Designing a minibinder against a bacterial transposase

The target is a bacterial protein containing a transposase DDE domain of the IS204/IS1001/IS1096/IS1165 group, and the sequence used here may be only one domain of it. Its binding site is a broad, mostly helical surface, rich in aromatic and aliphatic side chains and dotted with basic ones.

Target sequence: MSLVRVQIMNQFERKSHEYKAIKRYWKLIQQDSRKLSDKRFYRPTFRMYLTNKEILDKLLSYSEGLKRHYPLYQLLLFHFQNKKPNKFFGLIEDNLNLVHTLFQTVFKIFLKDKEKIVNALQLPYSNAKLEATNNLIKLIKRNAFAFRNFENFKKRTFISLNIKKERTKFVLSRS

Starting binder, 63 residues: MSPFQKKLLGILFFGLLQMVIKELYKKSSGKSTPKTKKEEKKMDKEIVEDLDEIFKKFFNEED

Folding the sequences together gives this model.
Amino acid sequence: MSLVRVQIMNQFERKSHEYKAIKRYWKLIQQDSRKLSDKRFYRPTFRMYLTNKEILDKLLSYSEGLKRHYPLYQLLLFHFQNKKPNKFFGLIEDNLNLVHTLFQTVFKIFLKDKEKIVNALQLPYSNAKLEATNNLIKLIKRNAFAFRNFENFKKRTFISLNIKKERTKFVLSRS
Amino acid sequence: MSPFQKKLLGILFFGLLQMVIKELYKKSSGKSTPKTKKEEKKMDKEIVEDLDEIFKKFFNEED
């Protein structure tokens, strides 16, 4: 068996395992990282005893894009939950041109509806309209549909290949 | 970025949208407050369940 065939088989098995793990645990990625359980249980999916935090680290390792965007997602979540719209939108503005196209699309809609989102965070009642909510739901549906067939996937791959992973003044305090 | 890796990034994409949509929905009031906290919690749950269903279709699409 050639080295190429062995390499292809290994990649298929790795992707199958990664897909199964993601299908099982994808909600851990969305959860507030401060609320991840530290209890260790046997996880048949991994054939290991793991905490939810350790499972998360494995899931993030499956995609550099996911791993790169995860800290930004957690900071956005943190500032949103703490009702800090200036910090929430500051992160969005500072990273708008540095994130993947999916995030750029979401960020542009958040900026378009900034006043409504700020009012929702700071007031018990706001002028937020169902219209703004519907625009976000339409965005979800459009992107879910766009991944359904190969032709739409080719178009999105072209857009994704143009995304740049550059440091920002906020993100890149790394030595 | 591979199709699988881009799909994984979609998990964060939906997370952001769900977070903001829930807050906008809760605060969207041209009328008085919801009659009960039970009604408000039911509405929040229904929206989250609808978004989870859309995401499950998005993630489980195998093409």

The structures and binding outcomes described here come from computational prediction and have not been measured. Each round changes the best design so far, called the template, and is judged against it.

The binder has two helices. At the start, the first lays L8, L9, I11, L12, F13, L16, L17, M19 and V20 along the site, while the second meets the target through D52, F55, F58 and F59.

Round 1 makes the change V20W, and the design ranks far worse. In the template, this first-helix valine sits among target F80, F110, I117 and L136. With tryptophan, the binder cannot be placed reliably on the target. Both residues are hydrophobic, so the likely problem is size: the indole ring needs much more room than valine.

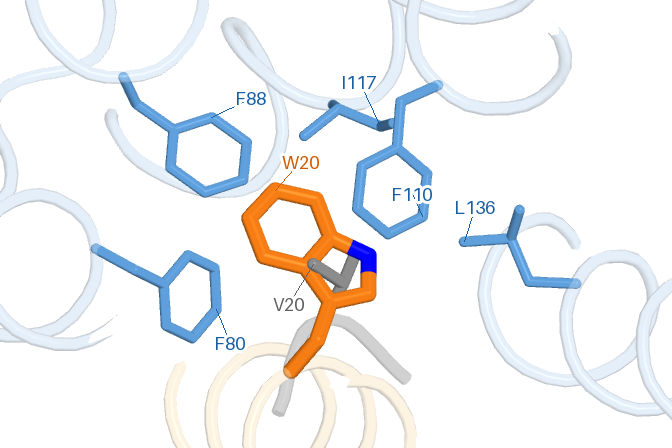
V20W among target F80, F88, F110, I117 and L136, with the old side chain gray, the new one orange and target residues blue. In every panel, a dashed line is a polar contact in that particular model; a bond that most other predictions lack is treated as absent in the text.

Round 2 combines L12N and K27E in the first helix, and predicted binding is greatly reduced. Binder L12 is surrounded by target I29, L66, H69, Y70, Y73 and F103, while binder K27 hydrogen-bonds to the backbone of target A120 and S126. The variant has no dependable bound arrangement. Burying a polar amide among oily side chains is usually costly, but the charge reversal at position 27 may share the blame.

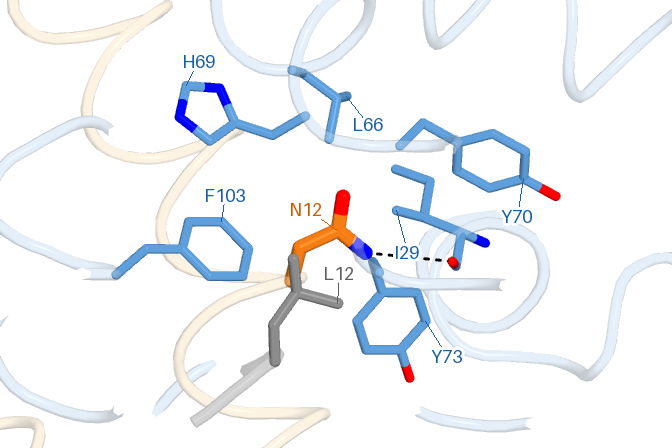
L12N with target I29, L66, H69, Y70, Y73 and F103.

In round 3, L9W is predicted to be very harmful. The leucine, early in the first helix, rests against target H69, H100 and F103, and with tryptophan the binder's position becomes uncertain. As at position 20, a space that suits an aliphatic side chain seems unable to take a large, rigid ring.

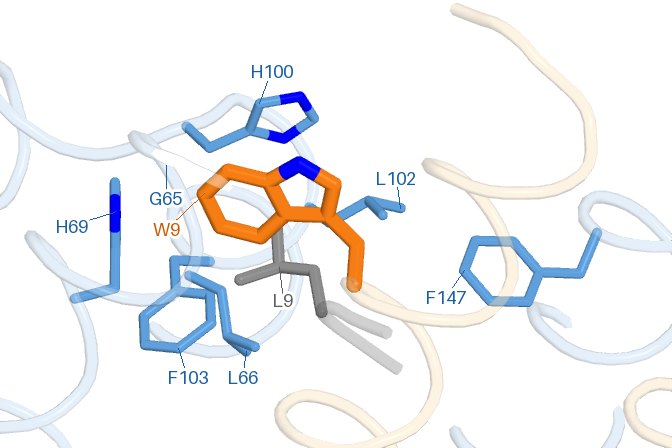
L9W beside target G65, L66, H69, H100, L102 and F103.

Round 4 pairs L8A with F55Y and leaves predicted binding essentially unchanged. Binder L8 touches target I22, Y62 and S63, whereas alanine touches target L66, and binder F4 picks up the contact with I22. On the second helix, tyrosine lies against target W26 just as phenylalanine does. Both positions appear to have some latitude, although opposing effects could be cancelling. The starting design remains the template.

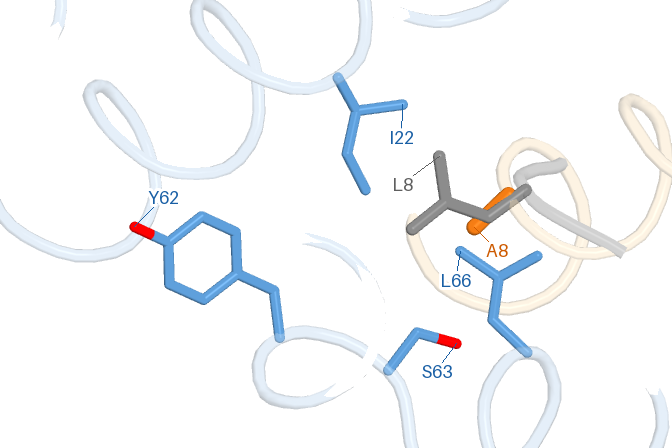
L8A near target I22, Y62, S63 and L66.

Round 5 introduces F13P and I54L, and predicted affinity increases. Binder F13 spans target L102, V106, L139 and N143; the compact proline sits against target L102, F103 and V106, and the binder shifts in the site. On the second helix, I54 only grazes target I140 and A144, while leucine reaches target F145 and F147. Proline usually strains a helix, but here its small ring may allow a better seating. The gain could come from either change, and both enter the template.

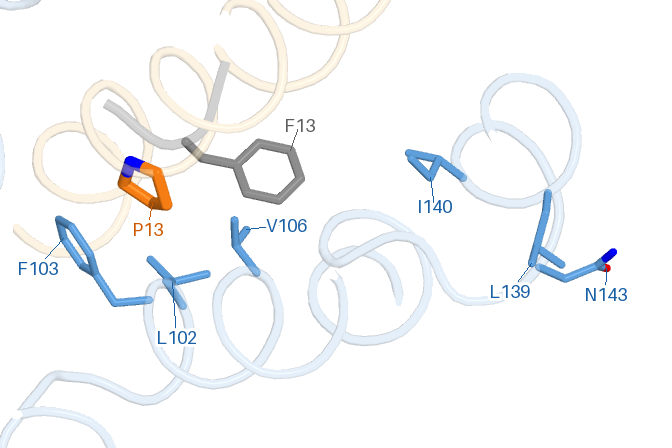
F13P with target L102, F103, V106, L139, I140 and N143.

The predicted effect of I21V with L54E, in round 6, is positive. Shortening binder residue 21 loosens its contact with target I137 and I140. At position 54, glutamate trades leucine's contacts with target F145 and F147 for a salt bridge to target R148. The binder shifts again, bringing its M19 and E23 against target Q81. The new charge pair is a plausible source of the gain, though its effect cannot be separated from the valine's. Both changes are carried forward.

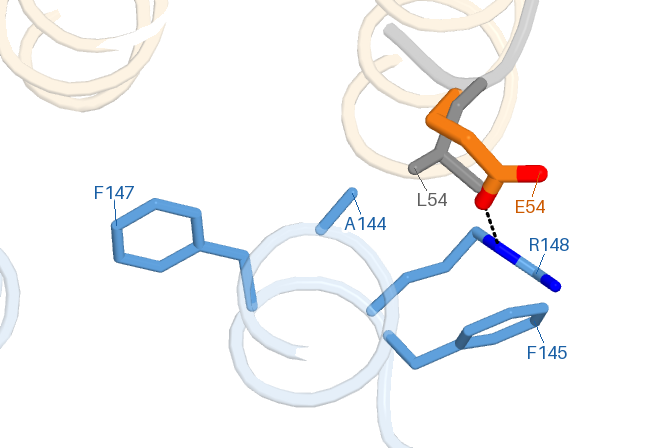
L54E beside target A144, F145, F147 and R148.

Round 7 tests S28Q, which ranks worse. The serine, late in the first helix, touches target T133; glutamine reaches target L130 and hydrogen-bonds to its backbone. Other contacts rearrange: binder V20 regains target I117, but binder M19 and E23 lose target Q81, and binder F14 loses target F147. The added hydrogen bond apparently does not pay for the adjustments, and serine stays.

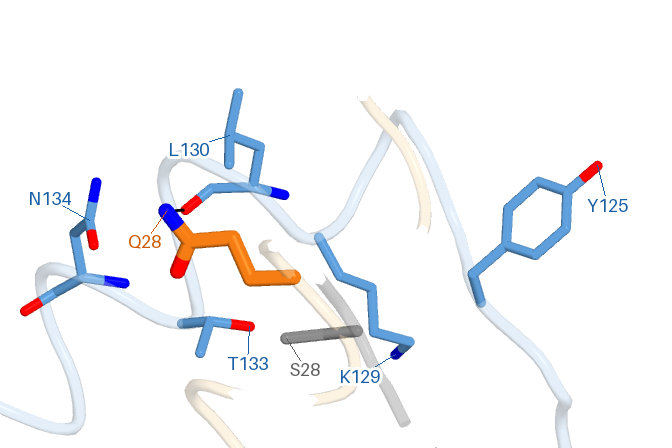
S28Q near target Y125, K129, L130, T133 and N134.

With L51F in round 8, predicted binding is improved. Leucine at this second-helix position scarcely reaches target K141, whereas phenylalanine lies against both K141 and A144. Binder D52 also settles against target W26 and K27. The ring probably fills spare space, using the hydrocarbon stem of target K141 as a packing surface. This change is made alone, so it earns the credit, and it joins the template.

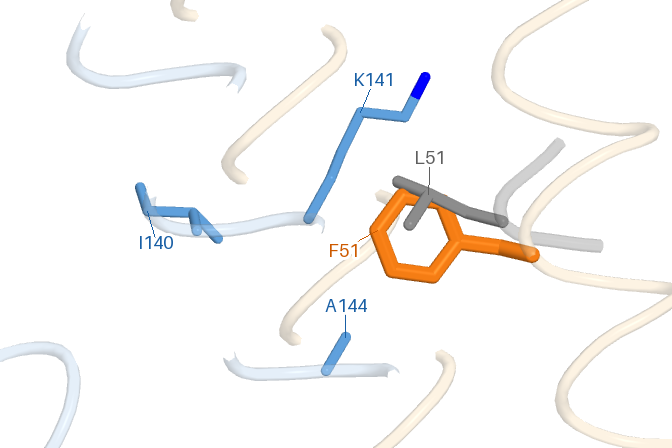
L51F with target I140, K141 and A144.

Round 9 makes S28Q on the updated template, where it is predicted to be harmless but brings no gain. Serine now hydrogen-bonds to target N134, and glutamine keeps that bond while exchanging target T133 for L130. Binder F51 loses its contact with target A144. The contrast with round 7 suggests that a change's effect depends on the design that receives it. The template keeps serine.

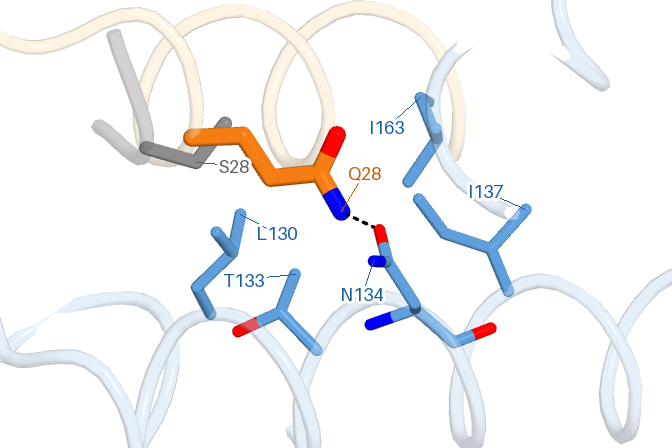
S28Q beside target L130, T133, N134, I137 and I163.

Round 10 brings together L17I and D52E, and predicted affinity decreases sharply. Binder L17 touches target V106, F110 and A144, and isoleucine loses F110. Glutamate at 52 retains aspartate's contact with target W26 and its salt bridge to target K27. Isoleucine branches closer to the backbone than leucine and may fit this spot poorly, but either change could contribute. Even conservative substitutions can be costly.

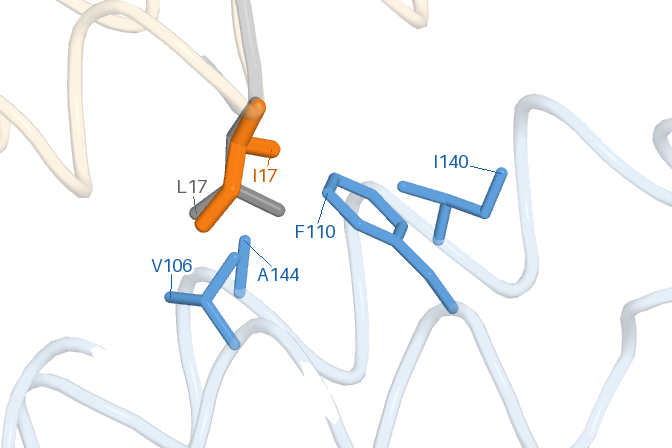
L17I among target V106, F110, I140 and A144.

In round 11, S28Q together with D52E is predicted to be harmful. Glutamine again meets target L130 and N134, and glutamate keeps the bridge to target K27. The binder shifts, however, so that its M19 and E23 leave target Q81 and its V21 leaves target K141. Since S28Q alone is neutral on this template, the result points to D52E, at least in this pairing. Its extra methylene may preserve the salt bridge only by displacing the binder.

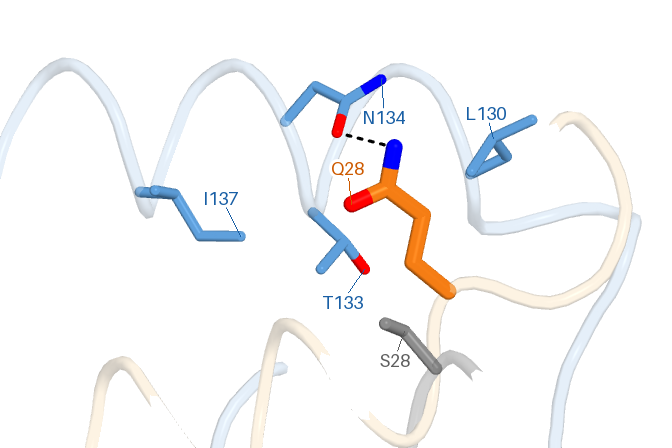
S28Q with target L130, T133, N134 and I137.

F58I, the change in round 12, has a negative predicted effect. The second-helix phenylalanine touches target L102 and R148, while isoleucine touches target A144 instead. Farther away, binder M1 loses target H100, and binder M19 and E23 lose target Q81. The shorter, branched side chain probably cannot span the gap that the ring covers.

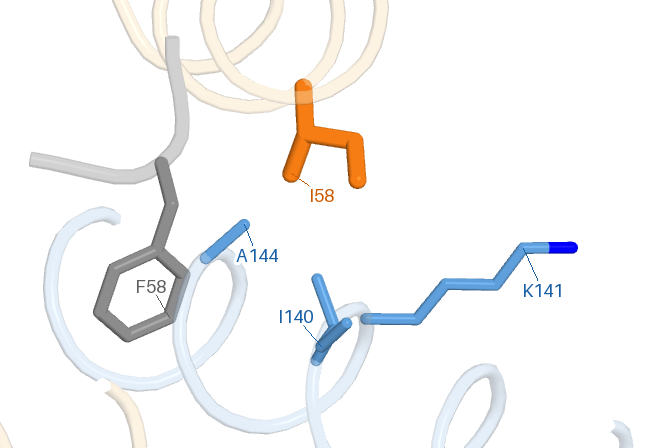
F58I near target I140, K141 and A144, with the old binder laid onto the new pose.

Round 13 makes G15L and K27L in the first helix, and the variant ranks far worse. Glycine has little contact with target Q30 and Y73, while leucine presses against both, as well as target W26 and I29. At binder position 27, leucine keeps target L121, loses target K83 and removes a positive charge near target K129. Binder M1 and K6 also lose target H100. The local contacts do not readily explain so large a drop; leucine at 15 may wedge the helix outward, but neither change is tested alone.

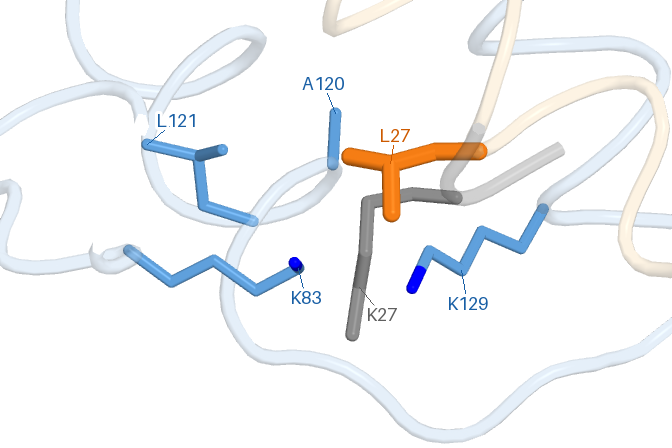
K27L beside target K83, A120, L121 and K129.

After S32A in round 14, predicted binding is about unchanged. This residue lies in the loop between the binder's helices, and neither side chain makes lasting contact with the target, which probably explains the indifference. The change is not kept.

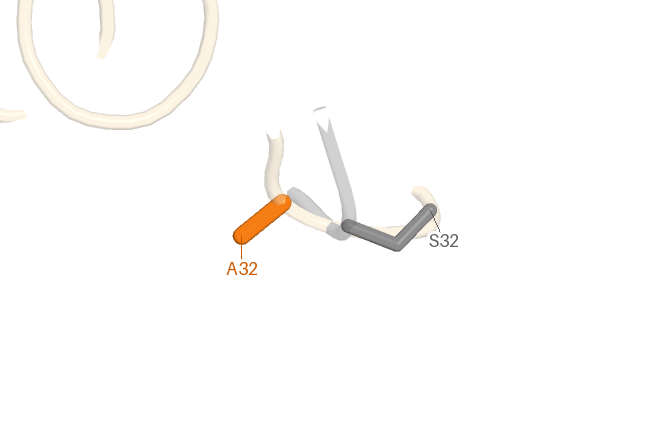
S32A, with no target residue close enough to be drawn.

Round 15 combines F51H and F55N, with a strongly negative predicted effect. In the template, binder F51 covers target K141 and A144, and binder F55 meets target W26. The variant yields no trustworthy placement. Making both positions more polar probably strips the second helix of much of its hydrophobic grip, though their separate contributions are unknown.

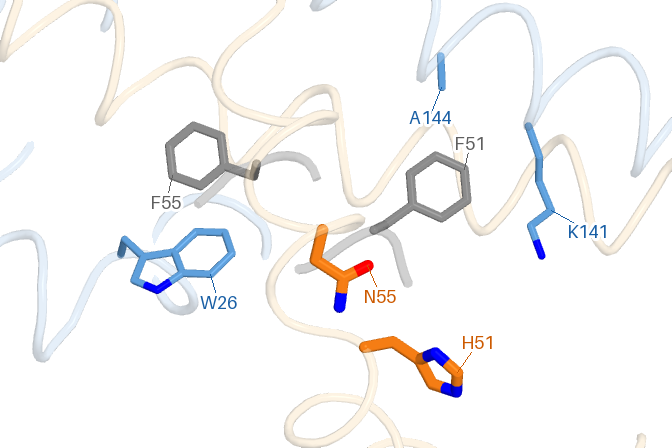
F51H and F55N near target W26, K141 and A144, with the variant laid onto the earlier design's pose.

Round 16 joins D52E to E61M, and predicted binding is reduced. Glutamate at 52 again preserves the contacts with target W26 and K27. In the binder's tail, E61 rests on target N152, whereas methionine only brushes target R148 and N152. The binder shifts, its M19 losing target Q81 and its V21 losing target K141, as in round 11. That resemblance casts suspicion on D52E, without clearing E61M.

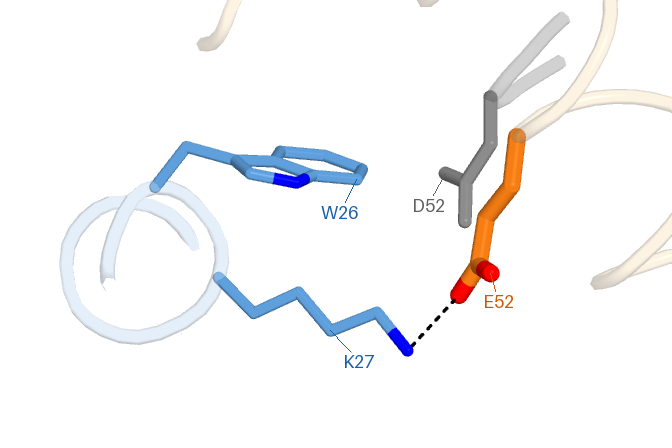
D52E beside target W26 and K27.

The best design is the template established in round 8, which carries F13P, I21V, L51F and I54E, the last reached by way of leucine. It ranks far better than the start, and its interface is predicted with confidence.

Final binder: MSPFQKKLLGILPFGLLQMVVKELYKKSSGKSTPKTKKEEKKMDKEIVEDFDEEFKKFFNEED

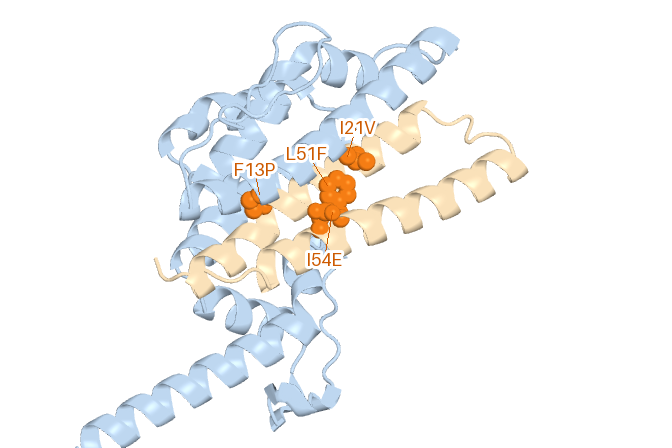
The whole final complex, with the target pale blue, the binder pale orange and side chains that differ from the start as orange spheres.

Against this target, the predictions favor a first helix with a closely fitted aliphatic face. Binder L9 and L12 sit around target H69 and F103, while binder L16, L17 and V20 gather around target F110. Proline at 13 and valine at 21 suit this face, although each arrives with a partner change. On the second helix, the predictions favor phenylalanine at 51 and 58 and an aromatic ring at 55 against target W26. Acidic residues meet the site's basic ones: binder E23 pairs with target K83, binder D52 with target K27, and binder E54 with target R148.

The predictions disfavor tryptophan at binder positions 9 and 20, isoleucine at 58 and, probably, glutamate at 52. Paired changes also warn, less specifically, against polar replacements at 12, 51 and 55, isoleucine at 17, bulk at 15 and loss of lysine at 27. Positions 8 and 32 appear tolerant of alanine, and glutamine at 28 offers no gain. Added bulk is most clearly favored at 51, where the original side chain falls just short of the target.